The target is a DUF2190 domain-containing protein from Deltaproteobacteria bacterium ADurb.BinA014: MSQYVETSTKSFIAGATIAANTLVKLTAVGKVETAELDDAPIGVALEPAAANGHVAVKLLNCDGTVKMIAAGAISANAKVYCKNDGKCDDTTSSSEIAVGYALEAAGADGDIIEVLPFISQS

The starting design is a 65-residue minibinder: HESQIDEAVIYILYIQLIQGGDDPEFYRQLRQQNPNEQEVLAELARRLEQQKERRRRQRQQQQQG

Predicted complex (target, then binder):
Amino acid sequence: MSQYVETSTKSFIAGATIAANTLVKLTAVGKVETAELDDAPIGVALEPAAANGHVAVKLLNCDGTVKMIAAGAISANAKVYCKNDGKCDDTTSSSEIAVGYALEAAGADGDIIEVLPFISQS
Amino acid sequence: HESQIDEAVIYILYIQLIQGGDDPEFYRQLRQQNPNEQEVLAELARRLEQQKERRRRQRQQQQQG
């Protein structure tokens, strides 16, 4: 039974404090930080981290799903985009980076939902 | 096997850059000049930051009031 499909997880050093279940981006120095609106995140922090601490990040090109924090109400099966504070919702301007499809609805900002990541592994 | 994970991160950043409008030719040149995966990652991250800044400025211009 293979386990590495479910463990597309990489440990990074946090460049700042990171909350669990938030989208993170890779900085030019190789650390990760909470992604904000218009950022291009690489994955989701699976646990909170202090600055310069280790953080496990589930990469967006994993074969499974990943939890994210909603920035507002989201319809099930909607395409979601990265928003401030490492959250997601189904609103977009034409230039935003999609991160996946919501597998369940979110009722409000702060809800944690399962997302099927947009970027598939090659 | 950290190299497979690093390649996955490179792929994510590359796809996001292309979706944000970068020309794929930069990537071919980058890989020709830099076999070091860490330098490639750093440059991809830098370019994504540039795209972020363009989007932020565009959004602020639309919200002026």

The site has a nonpolar patch formed by the target's Ile42, Leu59 and Ile119, with Lys10, Lys25 and an acidic loop at Asp38 and Asp39 providing charge. The binder lays helix 1 across the patch, reaches Lys10 with its N-terminal loop, and runs helix 3 past Lys25 and the acidic loop. Each variant is compared with the template, the best design so far. All structures and binding effects here are computed, and only experiments could confirm them.

## Variant 1: positions 19 and 40

With leucine in place of Gln19 and isoleucine in place of Val40, computed binding goes up. In helix 1, Gln19 only grazes the target's Ile97 and Phe118, whereas leucine settles against the target's Ser120. Position 40, in helix 3, makes no lasting contact either way. Leucine is thus the likelier contributor, though the pair cannot prove it. This variant becomes the template.

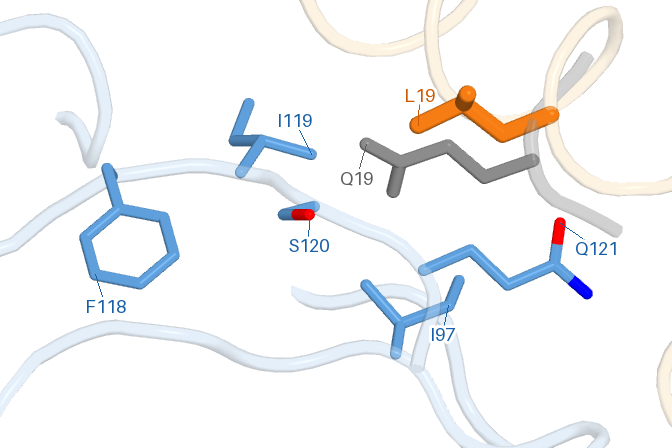
Leucine (orange) in place of Gln19 (gray), with the target's Ile97, Phe118 and Ser120 among the residues in blue. In every panel, a dashed line is a polar contact in that particular model; only those that persist from model to model count as bonds in the text.

## Variant 2: positions 5 and 49

Valine in place of Ile5, together with methionine in place of Glu49, is predicted to impair binding severely. No reliable bound structure emerges. In the template, Ile5 leans on the target's Lys10, and Glu49 forms a salt bridge with the target's Lys25. Methionine cannot keep that bridge and valine has less reach, so either could be responsible.

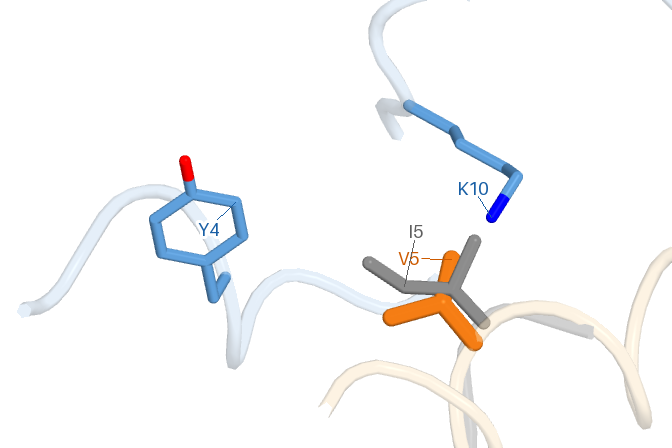
Valine in place of Ile5, near the target's Tyr4 and Lys10.

## Variant 3: position 55

Glutamate in place of Arg55 is predicted to be strongly deleterious, and the binder can no longer be placed with confidence. Arg55, in helix 3, lies against the target's Asp38 and Ser95 and hydrogen-bonds to the Asp38 backbone. Glutamate cannot donate that bond, and it probably brings repulsion to an already acidic loop.

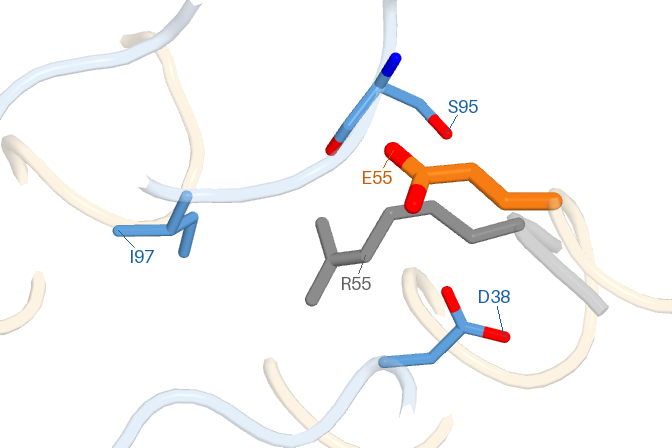
Glutamate in place of Arg55, laid onto the template's pose beside the target's Asp38, Ser95 and Ile97.

## Variant 4: positions 8 and 19

Serine in place of Ala8 and glutamine in place of Leu19 are together predicted to be neutral. Like alanine, the serine in helix 1 only skims the target's Leu59 and Asn61, and now Lys10 too. Glutamine gives up leucine's contact with the target's Ser120. The mutations may both be harmless, or their effects may cancel. The template is unchanged.

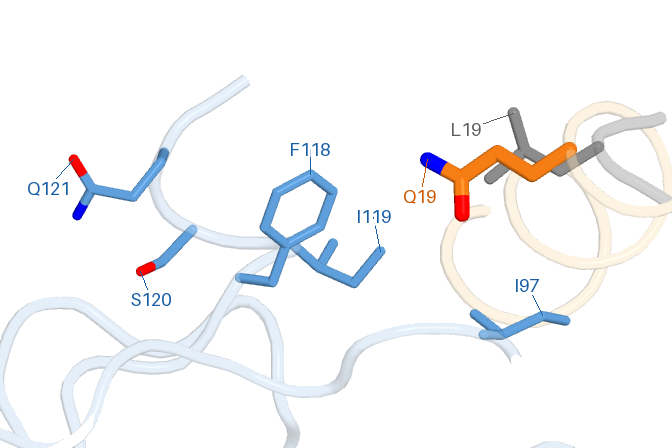
Glutamine in place of Leu19, near the target's Ile97, Ile119 and Ser120.

## Variant 5: positions 12 and 20

Predicted affinity is far lower with methionine in place of Ile12 and histidine in place of Gly20. The binding mode becomes uncertain. Ile12 sits centrally, among the target's Ile42, Leu59, Asn61 and Ile119, where a longer, more flexible side chain may fit poorly. Gly20 has no stable target contact, but added bulk there could disturb the binder itself.

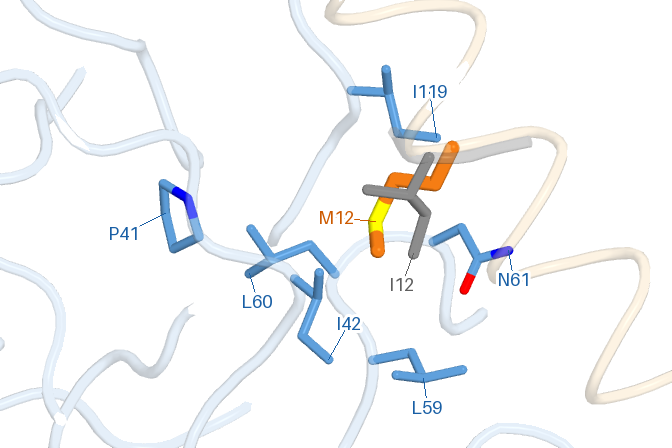
Methionine in place of Ile12, among the target's Ile42, Leu59, Asn61 and Ile119.

## Variant 6: position 19

Glutamine in place of Leu19, this time alone, underperforms in silico. It still touches the target's Ser120, but the binder's Ala42 and Ala45 lose contact with the target's Ala28 and Thr27. The local contacts explain little, yet this isolated test supports a contribution from leucine in variant 1. Leu19 stays.

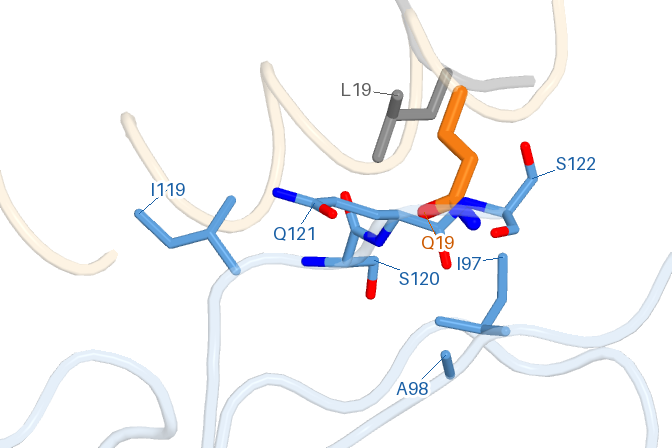
Glutamine in place of Leu19, beside the target's Ile119, Ser120 and Gln121.

## Variant 7: position 8

Serine in place of Ala8, on its own, is predicted to improve binding. Where alanine hardly meets the target, the serine residue makes a backbone hydrogen bond with the target's Asn61. The binder's Val9 and Leu19 also gain contacts with the target's Lys10 and Gln121, suggesting closer seating of helix 1. Variant 4 now looks like a gain cancelling a loss. Ser8 enters the template.

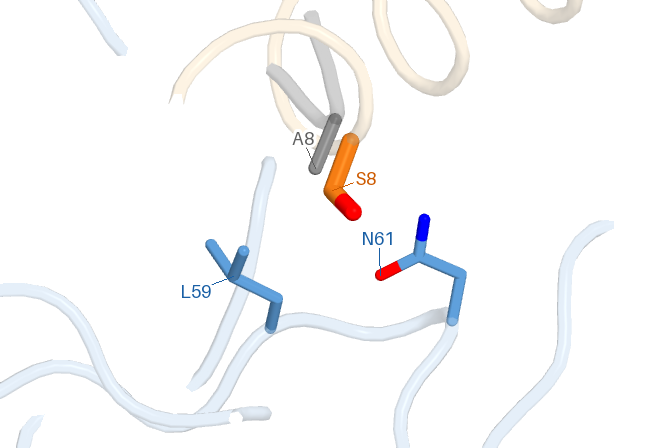
Serine in place of Ala8, next to the target's Leu59 and Asn61.

## Variant 8: positions 9 and 16

With isoleucine in place of Val9 and leucine in place of Gln16, computed binding goes down sharply. No dependable complex is predicted. Val9 rests on the target's Lys10 and Leu59, where extra bulk might crowd. Gln16 touches the target's Ala40, Ile97 and Ile119 and hydrogen-bonds to the backbone of its Pro41, which leucine's side chain cannot do.

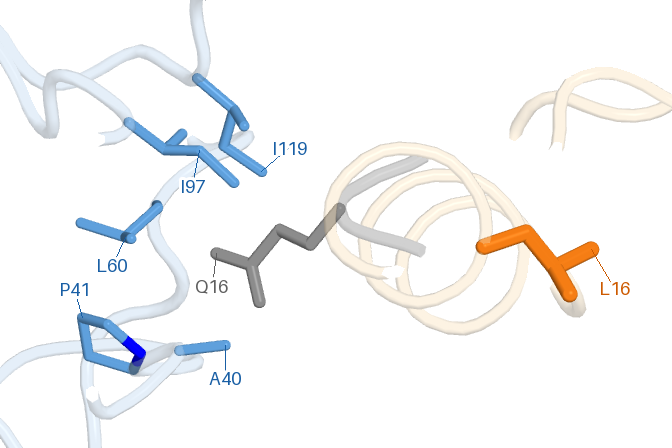
Leucine in place of Gln16, laid onto the template's pose near the target's Ala40, Pro41 and Ile119.

## Variant 9: positions 16 and 52

A variant with methionine in place of Gln16 and arginine in place of Lys52 underperforms badly in silico. Its placement is again unreliable. Lys52 forms salt bridges with the target's Glu36 and Asp39, and arginine keeps the charge but adds bulk. Methionine, like leucine, lacks glutamine's amide. The lost bond to the target's Pro41 is a plausible common cause, although position 16 has not been changed alone.

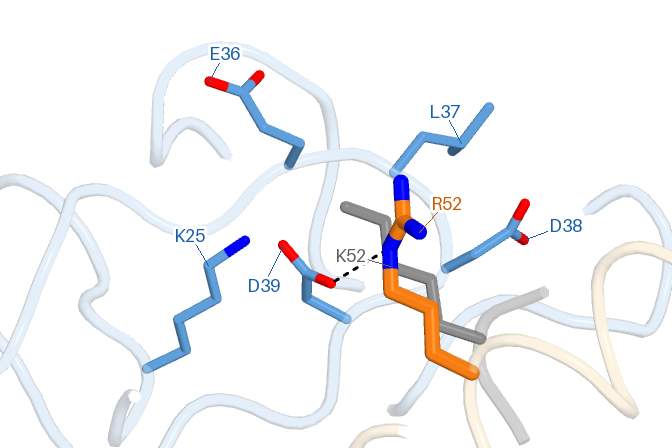
Arginine in place of Lys52, near the target's Lys25, Glu36, Asp38 and Asp39.

## Variant 10: positions 12 and 41

Valine in place of Ile12, with glycine in place of Leu41, is predicted to be beneficial. Valine keeps isoleucine's partners in the central patch, while glycine in helix 3 all but gives up leucine's contact with the target's Leu26. Meanwhile the binder's Ser3 comes to rest on the target's Phe12 and hydrogen-bonds to the backbone of its Ile13 and Gly30. Removing bulk may let the N-terminal loop settle. Both mutations are carried forward.

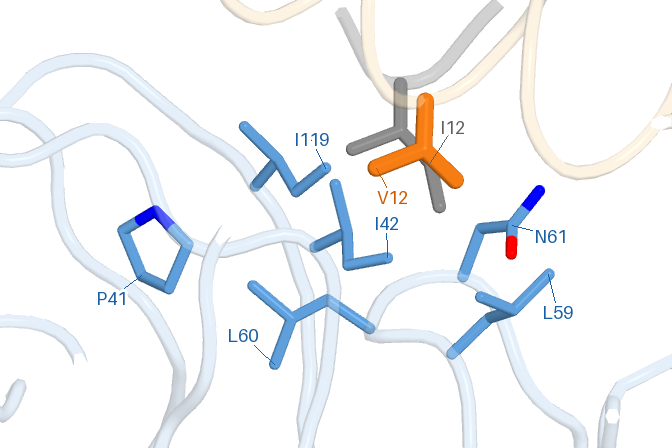
Valine in place of Ile12, facing the target's Ile42, Leu59, Asn61 and Ile119.

## Variant 11: positions 8 and 59

Predicted affinity is higher with glutamate in place of Ser8 and tyrosine in place of Arg59. The serine makes only glancing contacts in this template, whereas glutamate forms a salt bridge with the target's Lys10, hydrogen-bonds to its Ser8 and touches its Leu59.

Tyrosine gives up arginine's salt bridges with the target's Asp38 and Glu96, but lies along its Ser93 and Ser94, bonding to the Ser93 backbone. The binder's Arg56 now pairs with Asp38, perhaps compensating. Either mutation could drive the gain, and both join the template.

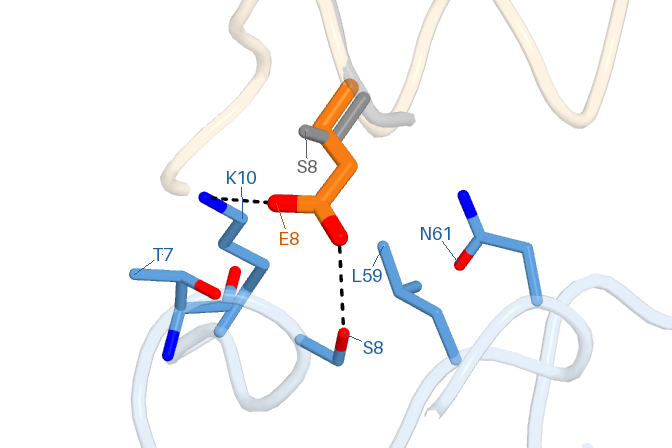
Glutamate in place of Ser8, near the target's Ser8, Lys10 and Leu59.

## Variant 12: position 4

Histidine in place of Gln4 leaves computed binding essentially unchanged. Some of glutamine's interactions with the target's Ser11 disappear, but the main-chain hydrogen bond to that residue survives, as does contact with the target's Lys10. Backbone pairing may matter more here than the side chain. The template keeps Gln4.

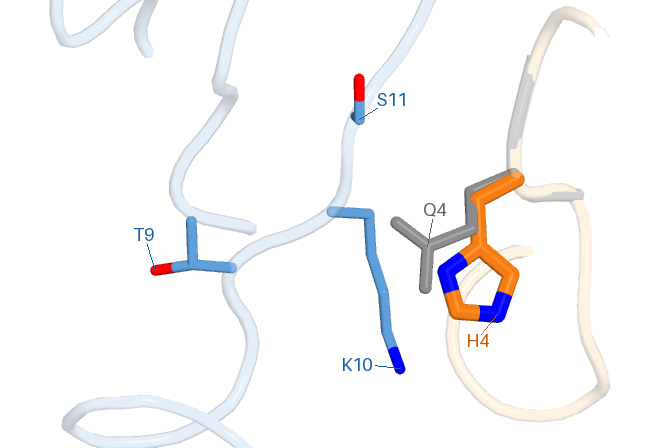
Histidine in place of Gln4, alongside the target's Thr9, Lys10 and Ser11.

## Variant 13: positions 3 and 12

Phenylalanine in place of Ser3 and asparagine in place of Val12 are predicted to impair binding greatly. The ring spreads over the target's Ser11, Phe12, Ile13 and His54 but forfeits serine's hydrogen bonds. Asparagine bonds to the backbone of the target's Ile42, yet loses its Leu59, Asn61 and Ile119. A polar group in a greasy patch and a ring at a hydrogen-bonding position may both be costly.

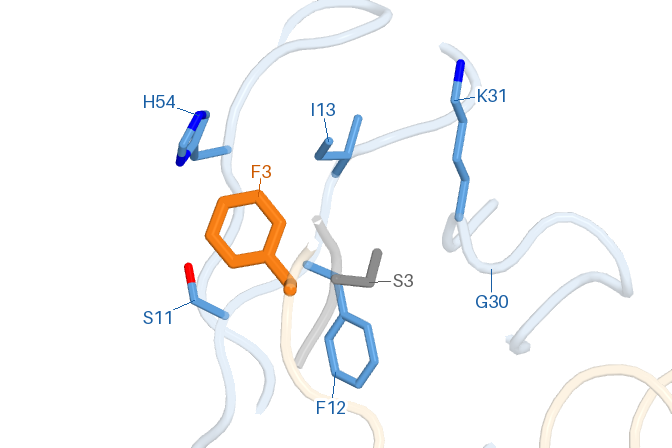
Phenylalanine in place of Ser3, near the target's Phe12, Ile13, Gly30 and His54.

## Variant 14: positions 1 and 3

Computed binding goes down with serine in place of His1 and tyrosine in place of Ser3. Position 1 loses its contact with the target's His54 and merely brushes its Ser11. Tyrosine finds no lasting partner, so the bonds to the target's Ile13 and Gly30 vanish again. Small, polar serine seems to suit position 3, though losing His1 may contribute.

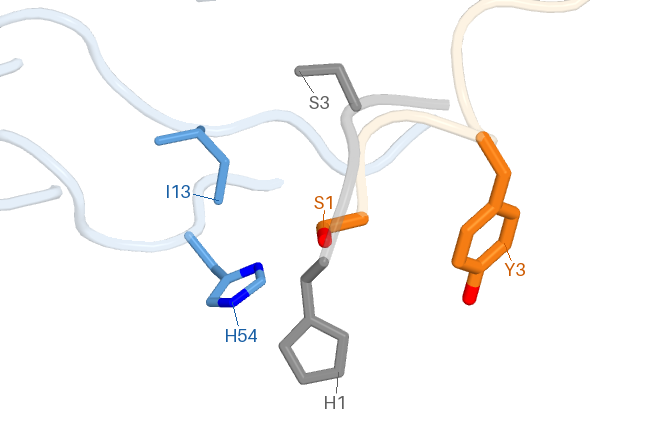
Tyrosine in place of Ser3 and serine in place of His1, with the old binder laid onto the new pose near the target's Ile13 and His54.

## Variant 15: positions 4 and 8

Arginine in place of Gln4, combined with phenylalanine in place of Glu8, gives a much lower predicted affinity. The binder shifts, and neither new residue stays in touch with the target. The backbone pairing with the target's Ser11 and Glu8's salt bridge to its Lys10 are both gone. Arginine may be repelled by that lysine, or the ring may be too large.

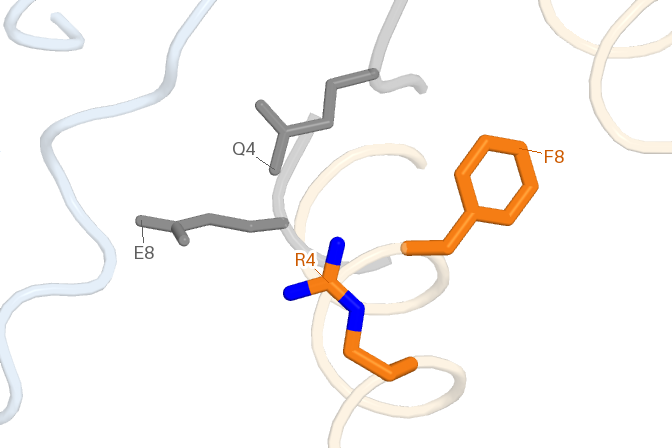
Phenylalanine in place of Glu8 and arginine in place of Gln4, with the old binder laid onto the new pose and no target residue close enough to draw.

## Variant 16: position 12

Isoleucine in place of Val12 is predicted to be neutral. Both branched side chains meet the target's Ile42, Leu59, Asn61 and Ile119. This hints that the gain in variant 10 owes more to Gly41, although the template has changed since. Val12 remains.

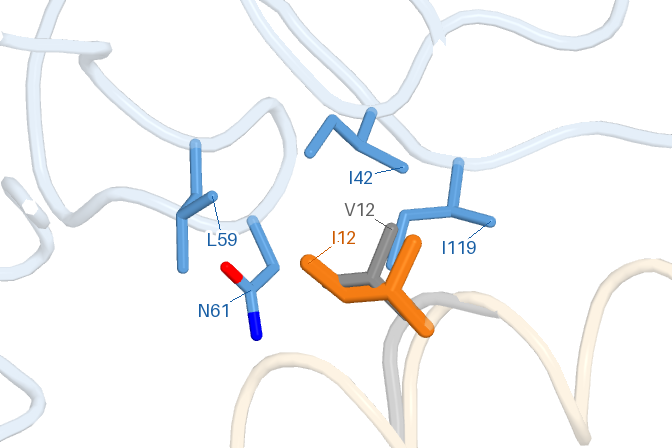
Isoleucine in place of Val12, among the target's Ile42, Leu59, Asn61 and Ile119.

## Variant 17: positions 5 and 45

The variant with valine in place of Ile5 and tyrosine in place of Ala45 underperforms in silico by a wide margin. Ile5 now rests on the target's Leu26, which valine scarcely reaches. Tyrosine extends alanine's contact with the target's Thr27 to its Leu26 and Ala28, but the N-terminal loop loses contacts, including Ser3's bond to the target's Ile13. The ring may act as a wedge, though Val5, shared with variant 2, is also suspect.

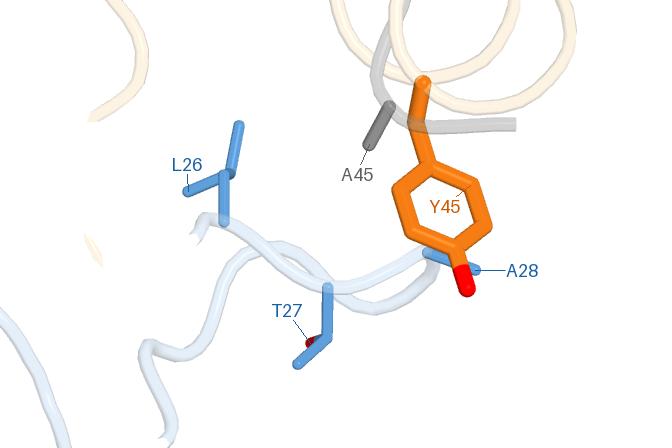
Tyrosine in place of Ala45, against the target's Leu26, Thr27 and Ala28.

## Variant 18: positions 8 and 42

With valine in place of Glu8 and methionine in place of Ala42, predicted affinity is about the same. Valine touches the target's Lys10 but loses glutamate's salt bridge and hydrogen bond. Methionine reaches beyond the target's Ala28 to its Val29 and Gly30. The added contact may offset the loss, or Glu8's polar bonds may be dispensable. Neither mutation is kept.

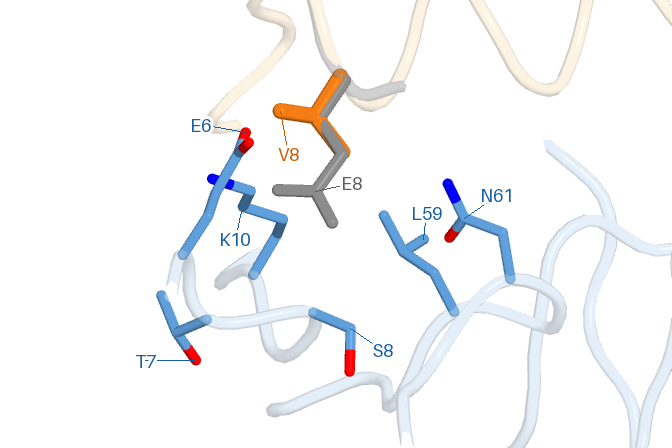
Valine in place of Glu8, near the target's Ser8, Lys10 and Leu59.

## Variant 19: position 2

Aspartate in place of Glu2 has no clear effect on computed binding. Both acids only graze the target's Ser11 and Ile13, so shortening this loop residue probably changes little. The template stands.

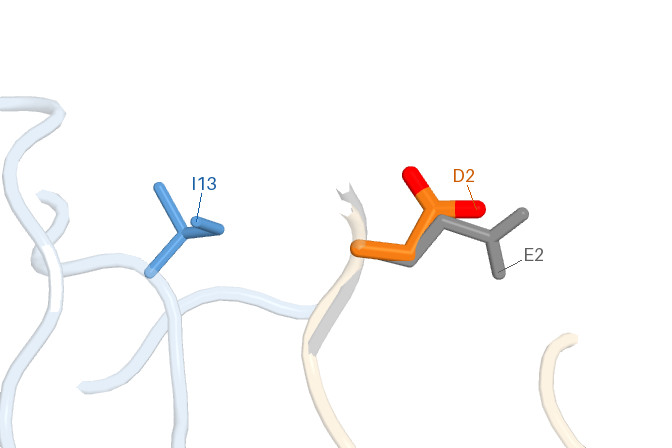
Aspartate in place of Glu2, near the target's Ile13.

## What the predictions favor

The best design is variant 11, which far outperforms the start in silico and has a confidently modelled interface. It carries Glu8, Val12, Leu19, Ile40, Gly41 and Tyr59: HESQIDEEVIYVLYIQLILGGDDPEFYRQLRQQNPNEQEIGAELARRLEQQKERRRRQYQQQQQG

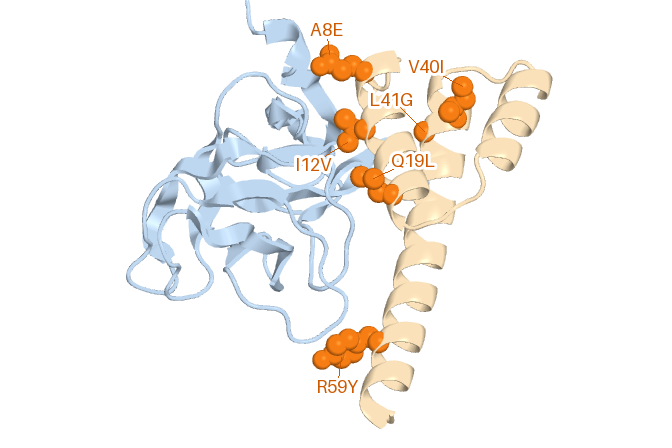
The final complex, with the target in pale blue, the binder in pale orange and side chains that differ from the start as orange spheres.

In helix 1, the predictions favor valine or isoleucine at position 12, flanked by nonpolar Val9, Leu13 and Ile15, to cover the target's patch around Ile42, Leu59 and Ile119. They favor an amide at 16 for the target's Pro41 backbone, and leucine over glutamine at 19. Glutamate at 8 complements the target's Lys10, although valine is tolerated there alongside Met42.

In the N-terminal loop, they favor serine at 3, backbone pairing at 4 and isoleucine at 5. Helix 3 does best with small residues at 41 and 45, an acid at 49 for the target's Lys25, and basic residues at 52, 55 and 56 facing its acidic loop. Tyrosine at 59 fits beside the target's Ser93.

The clearest thing to avoid is an acid at 55. Evidence from paired mutations, which is less certain, also argues against rings at 3, 8 and 45, methionine or asparagine at 12, and nonpolar side chains at 16.